The target was a polymerase beta nucleotidyltransferase domain-containing protein from Bacteroidota.

Target sequence: MELLEANIEAIINLCQKHKVAKLYAFGSALNSGFNEESDVDFLVEFERHDISDFASNYFELQFALEDLLEREVDLIEYDAIRNPYFRDEVDETKELIYG

Starting nanobody, numbered sequentially along the chain: QVQLVESGGGLVQAGGSLRLSCAASGRIYKIYEMGWYRQAPGKQRELVAAIVLKSMIFYGDFVKGRFTISRGNAKNTVYLQMNSLSVEDTAVYYCAAQVIVFDDDGETPKLAEDYWGQGTQVTVSS

Every structure and outcome here came from a computational model, so the effects are plausible predictions that have not been checked by experiment.

Round 1 made the replacement p.Leu111Arg in the binder's CDR3 loop, where leucine lay against the target's Phe54, Ala55 and Tyr58. The result was a poorer predicted binder than the starting design, which remained the reference, the best design so far. Arginine formed a salt bridge with target Glu77, but it left Ala55 and Tyr58 and sat close to target Arg48. Putting a charge on a largely nonpolar patch, beside another positive charge, probably cost more than the bridge repaid.

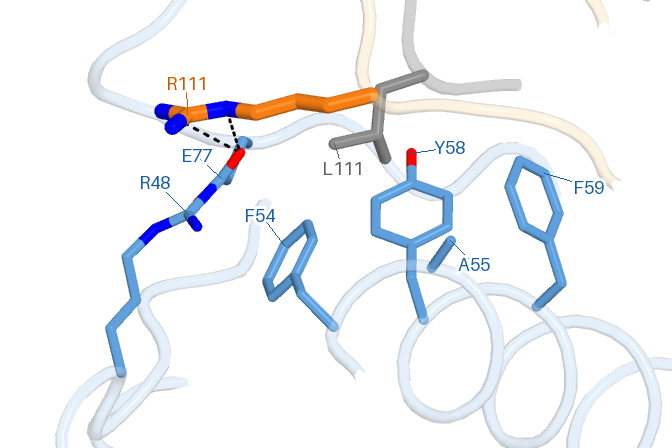
The replacement p.Leu111Arg near target Arg48, Phe54, Ala55, Tyr58 and Glu77, with the old side chain in gray, the new one in orange and target residues in blue. These views use one predicted model apiece and draw its polar contacts as dashes; the text goes by what most predictions agree on, which may be fewer bonds.

Round 2 tried p.Pro109Val, at a CDR3 proline resting on target Phe59. This was about as good a predicted binder as the reference and was not kept. Valine met the same ring, as did binder Tyr29, while binder Leu111 lost target Ala55. One small nonpolar side chain apparently stood in for another.

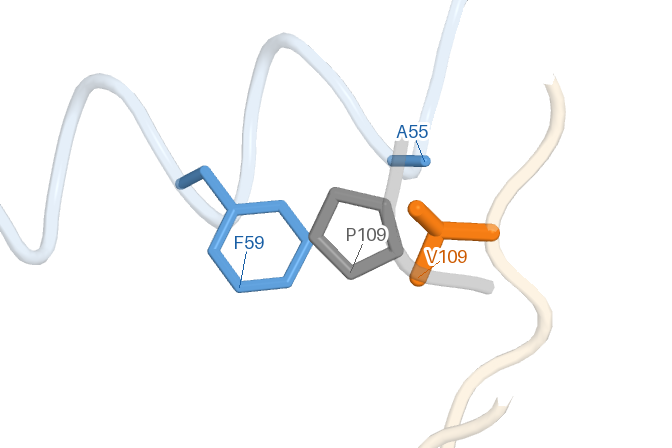
The site of p.Pro109Val with target Ala55 and Phe59, the old binder laid onto the new pose.

Round 3 paired p.Tyr32Lys with p.Pro109Leu. The CDR1 tyrosine had hydrogen-bonded to the backbone of target Leu75 and touched Ile76, while the proline lay on target Phe59. As a predicted binder, the variant was level with the reference, which stayed in place. Lysine bonded to target Tyr58 instead, and leucine kept the Phe59 contact. With other packing contacts both gained and lost, the exchanges may have cancelled out.

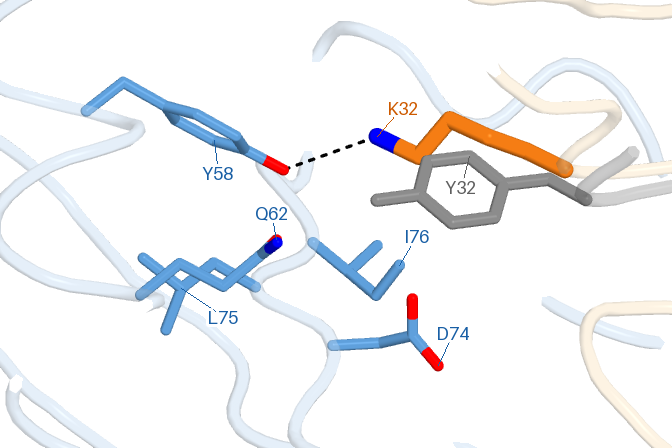
A close-up of p.Tyr32Lys with target Tyr58, Leu75 and Ile76.

Round 4 combined p.Glu33Asn and p.Leu111Tyr, changing a CDR1 glutamate that hydrogen-bonded to target Asn83 and the leucine on target Phe54, Ala55 and Tyr58. Together they made a far poorer predicted binder. The model could not place it reliably, so there were no new contacts to interpret, and either replacement could have been responsible.

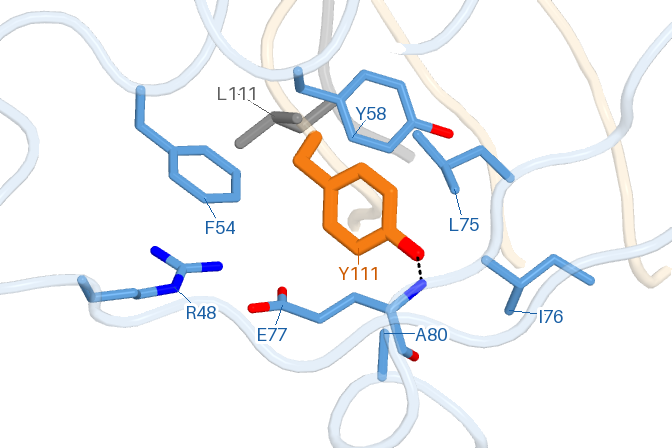
The replacement p.Leu111Tyr among target Arg48, Phe54, Tyr58 and Glu77.

In round 5, p.Leu53His changed a CDR2 leucine that sat against target Phe26 and Asp74. The variant was a much poorer predicted binder. Histidine reached additional target residues and hydrogen-bonded to Asp41, but the nanobody shifted. Although some contacts formed elsewhere, binder Asp61 lost target Tyr85 and binder Ile100 lost target Phe59. Accommodating the polar ring seems to have disturbed the wider fit.

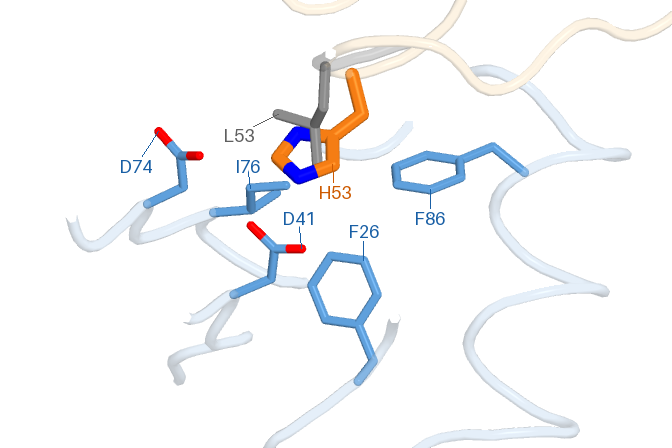
A view of p.Leu53His with target Phe26, Asp41, Asp74, Ile76 and Phe86.

Round 6 brought together p.Lys30His and p.Leu53Tyr. The CDR1 lysine had formed a salt bridge with target Asp74, and the leucine had touched both that aspartate and Phe26. A far poorer predicted binder resulted, with no dependable position on the target. Losing the positive charge and crowding the leucine's site were both plausible causes, but the pair could not separate them.

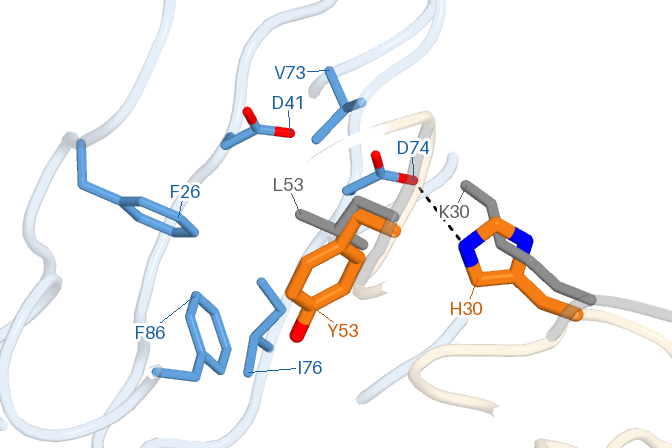
The replacements p.Leu53Tyr and p.Lys30His near target Phe26, Asp41, Val73 and Asp74.

Round 7 tested p.Phe58Leu in CDR2, where the binder's phenylalanine spanned target Tyr85, Phe86 and Glu89. This gave a poorer predicted binder. Leucine still touched both aromatic residues but no longer reached Glu89, suggesting that a broad, flat ring covered this surface better than a smaller branched side chain.

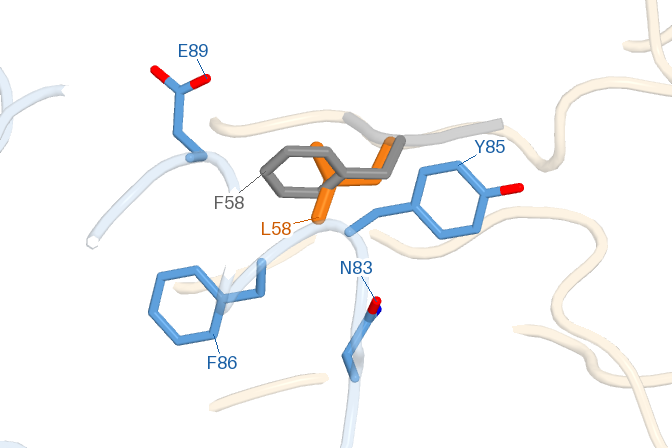
The site of p.Phe58Leu beside target Tyr85, Phe86 and Glu89.

Round 8 turned to p.Asp114Ile, at a CDR3 aspartate that lay along target Arg82 and formed a salt bridge with it. The design was neither a better nor a poorer predicted binder, and it was set aside. Isoleucine kept the packing without the charge pair. The bridge may have been worth little, or nonpolar contact with the arginine's long chain may have made up for it.

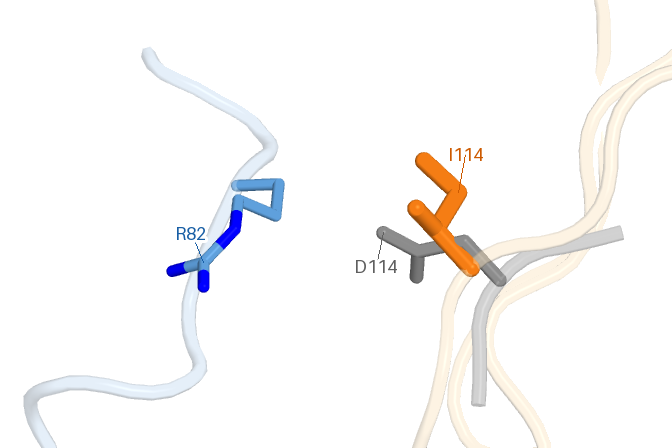
A close-up of p.Asp114Ile with target Arg82.

In round 9, p.Glu33Thr replaced the glutamate that touched and hydrogen-bonded to target Asn83. That alone produced a far poorer predicted binder, whose placement on the target was uncertain. Threonine can form hydrogen bonds too, so the glutamate's reach, its charge or both probably mattered. Losing this glutamate might also have accounted for round 4.

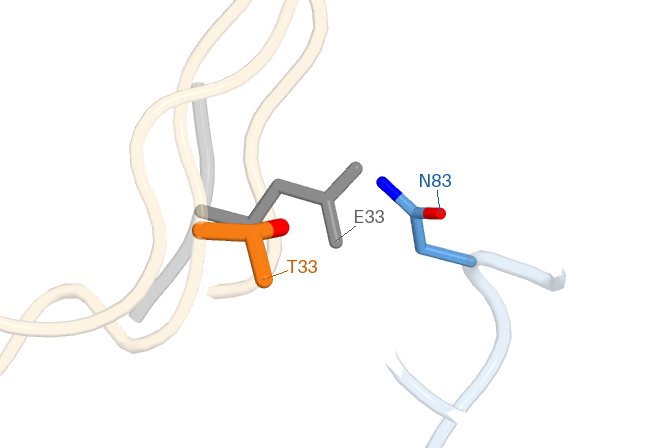
The replacement p.Glu33Thr beside target Asn83.

Round 10 introduced p.Phe58Leu, p.Tyr59Phe and p.Lys110Tyr. Binder Phe58 had covered target Tyr85, Phe86 and Glu89, whereas its CDR2 neighbor Tyr59 only grazed target Tyr85, and Lys110 in CDR3 only brushed target Phe59. The combination was a much poorer predicted binder, and no trustworthy arrangement emerged. Since p.Phe58Leu alone had done less harm, one or both of the other replacements probably added to the damage.

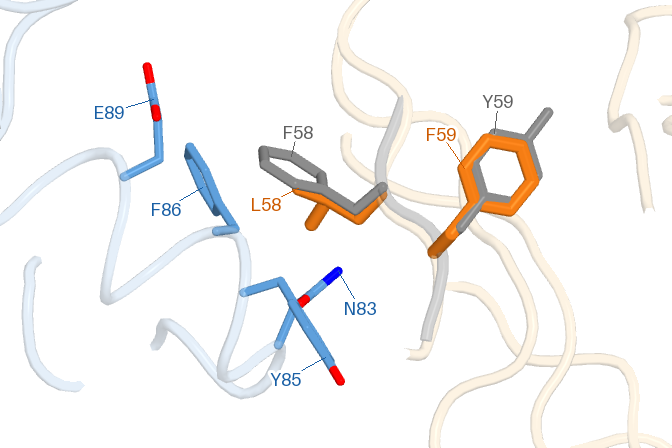
The sites of p.Phe58Leu and p.Tyr59Phe with target Tyr85, Phe86 and Glu89, the variant laid onto the earlier design's pose.

Round 11 coupled p.Glu33Ser with p.Lys54His, altering the partner of target Asn83 and a CDR2 lysine that formed a salt bridge with target Asp39. Out came a far poorer predicted binder that the model could not seat with any certainty. This fitted the earlier sensitivity of binder Glu33 to shorter, neutral side chains, and left the histidine's own effect unknown.

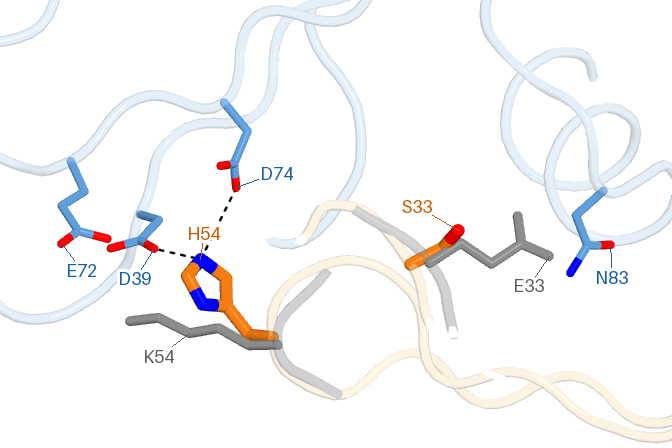
A view of p.Lys54His and p.Glu33Ser with target Asp39, Glu72, Asp74 and Asn83.

Round 12 changed all three loops, through p.Tyr29Leu, p.Leu53Ile and p.Leu111Lys. The tyrosine had skimmed target Gln62 and Phe63, binder Leu53 had met target Phe26 and Asp74, and binder Leu111 had rested on target Phe54, Ala55 and Tyr58. The variant was a poorer predicted binder. The new Leu29 reached target Phe59 and Ile53 added target Ile76, but Lys111 retained only Phe54. As in round 1, a positive charge at position 111 was a likely culprit, though it was not isolated here.

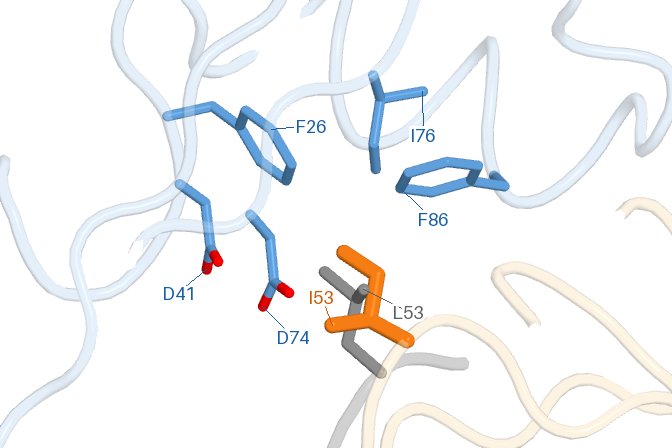
The replacement p.Leu53Ile among target Phe26, Asp74 and Ile76.

Round 13 made p.Leu111Pro, again at the leucine on target Phe54, Ala55 and Tyr58. This was a better predicted binder, and it became the reference. Proline held on to Phe54 and Ala55 and exchanged Tyr58 for target Phe59. Its compact, uncharged ring probably suited the nonpolar patch, and its restricted backbone may have steadied CDR3.

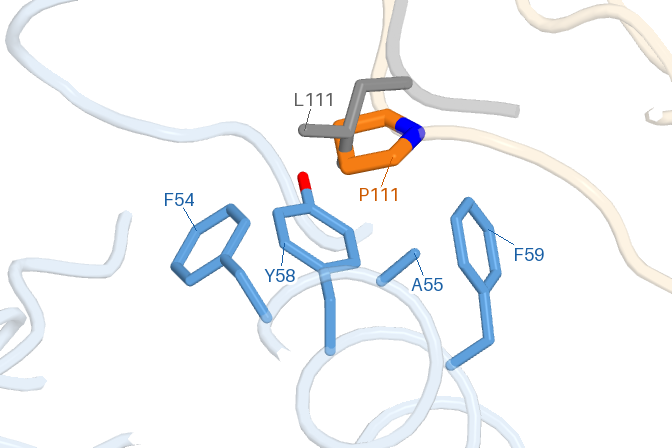
A close-up of p.Leu111Pro with target Phe54, Ala55, Tyr58 and Phe59.

To that reference, round 14 added p.Val52Gly, p.Phe58Pro and p.Asp114Lys. The CDR2 valine had touched target Phe86, the phenylalanine had covered target Tyr85, Phe86 and Glu89, and the aspartate had paired with target Arg82. The outcome was a far poorer predicted binder with no reliable placement. Glycine and proline could have stripped away packing and distorted CDR2, and lysine could have repelled the arginine, but their shares were unknown.

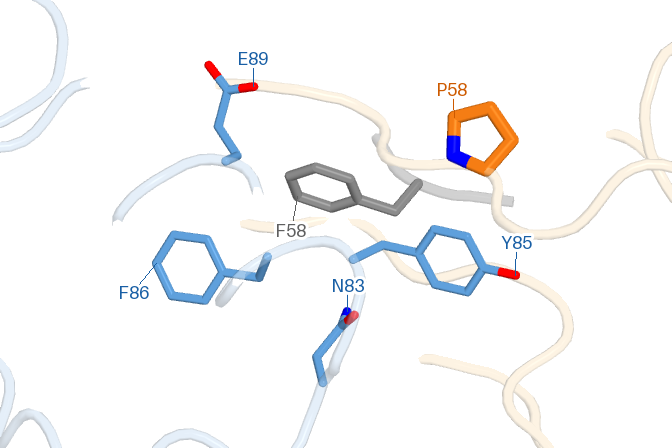
The site of p.Phe58Pro with target Tyr85, Phe86 and Glu89, the variant laid onto the earlier design's pose.

Round 15 applied p.Tyr32Lys and p.Pro109Leu to the reference carrying Pro111. As before, the tyrosine had engaged target Ile76 and the Leu75 backbone, and binder Pro109 had rested on target Phe59. This time the pair yielded a better predicted binder, and both replacements were carried forward. Leucine stayed on Phe59, while lysine hydrogen-bonded to both target Tyr58 and the Leu75 backbone, where in round 3 it had traded one for the other. Pro111 may have adjusted the fit enough to allow both bonds, a reminder that the value of replacements can depend on their surroundings.

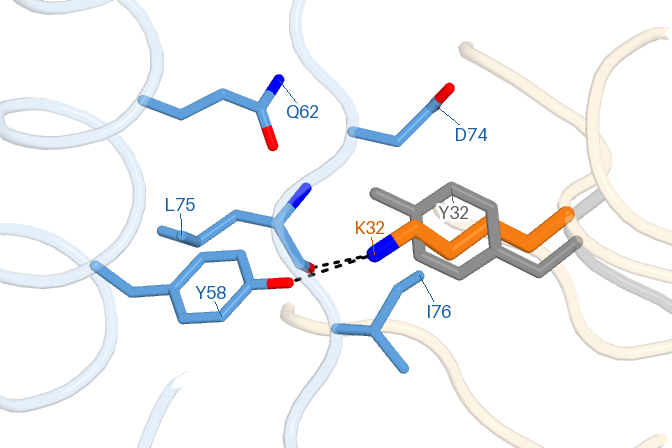
The replacement p.Tyr32Lys near target Tyr58, Asp74, Leu75 and Ile76.

Round 16 tried p.Val52Lys at the valine lying against target Phe86. It was a much poorer predicted binder than the reference, and its position on the target was left in doubt. A long, charged side chain was probably hard to accommodate where a small nonpolar one had met an aromatic ring.

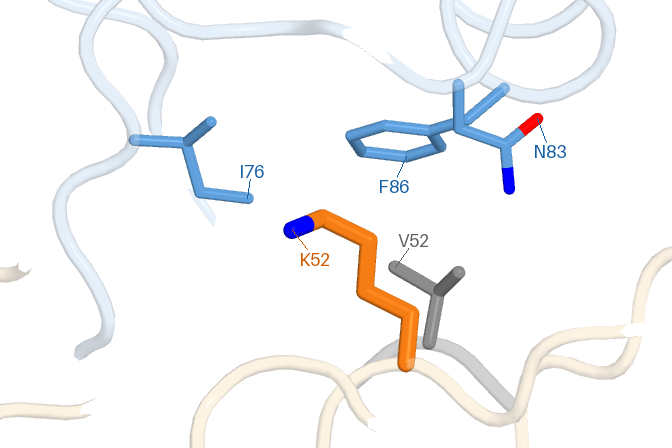
A view of p.Val52Lys with target Ile76, Asn83 and Phe86.

Round 17 combined p.Lys30Arg, p.Ser55Thr and p.Lys110Arg. Binder Lys30 had paired with target Asp74, Ser55 in CDR2 had no lasting contact, and Lys110 hardly reached target Phe59. The design proved a better predicted binder and took over as the reference. Arg30 formed salt bridges with target Glu66, Glu72 and Asp74 and a hydrogen bond to the Val73 backbone, while Thr55 and Arg110 remained as peripheral as their predecessors. Binder Lys54 also gained a bridge to target Glu72. Arginine's broad charged tip can engage several partners at once, making Arg30 the likeliest contributor, although it was not tested alone.

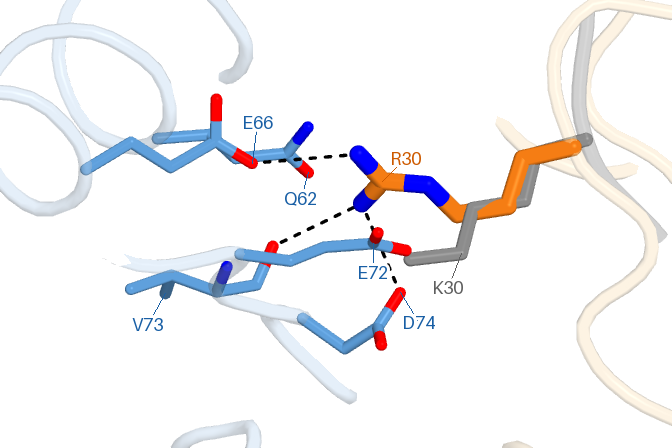
The site of p.Lys30Arg with target Glu66, Glu72, Val73 and Asp74.

In round 18, p.Val52Leu changed the valine on target Phe86. The result was a far poorer predicted binder, so valine stayed. Leucine kept Phe86 and also reached target Asn83, while binder Glu33 lost its packing against that asparagine. The larger side chain may have intruded on the glutamate's contact, which would fit the outcome with lysine too.

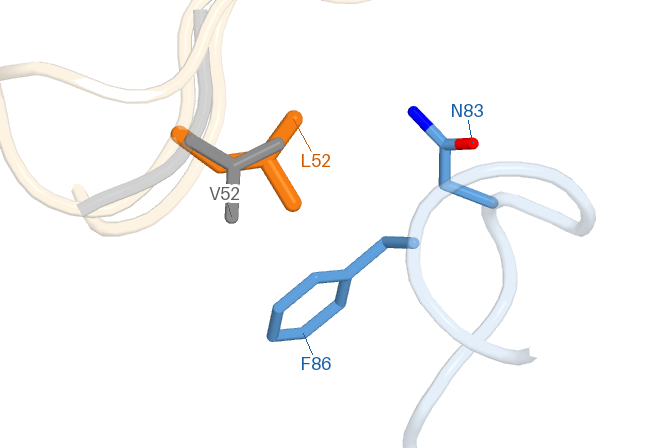
A close-up of p.Val52Leu with target Asn83 and Phe86.

The best design overall came from round 17 and carried p.Lys30Arg, p.Tyr32Lys, p.Ser55Thr, p.Pro109Leu, p.Lys110Arg and p.Leu111Pro. It was a far better predicted binder than the starting nanobody, with a confidently modelled interface.

Final sequence: QVQLVESGGGLVQAGGSLRLSCAASGRIYRIKEMGWYRQAPGKQRELVAAIVLKTMIFYGDFVKGRFTISRGNAKNTVYLQMNSLSVEDTAVYYCAAQVIVFDDDGETLRPAEDYWGQGTQVTVSS

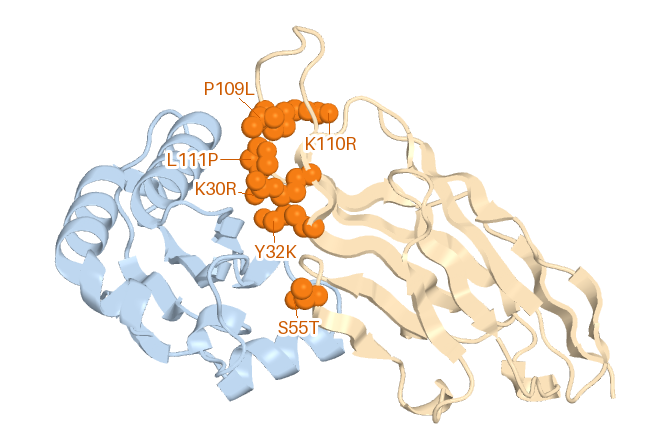
The whole final complex, with the target in pale blue, the binder in pale orange and side chains that differ from the start as orange spheres.

For this target, the predictions favored long, positive side chains facing its acidic surface: binder Arg30 against target Glu66, Glu72 and Asp74, and binder Lys54 against target Asp39 and Glu72. Nearby, binder Lys32 linked target Tyr58 to the Leu75 backbone. The target's helical patch around Ala55 and Phe59 suited nonpolar residues, supplied by binder Ile100, Leu109 and especially Pro111. Around target Asn83, Tyr85 and Phe86, the model preferred the binder's original glutamate at 33, small valine at 52 and aromatic ring at 58, with leucine at 53 against target Phe26.

The predictions argued against positive charge at binder position 111, shorter neutral residues at 33, larger side chains at 52, polar rings at 53 and loss of the ring at 58. They tolerated giving up the salt bridge at binder position 114, and tended to favor new contacts that left the rest of the fit undisturbed.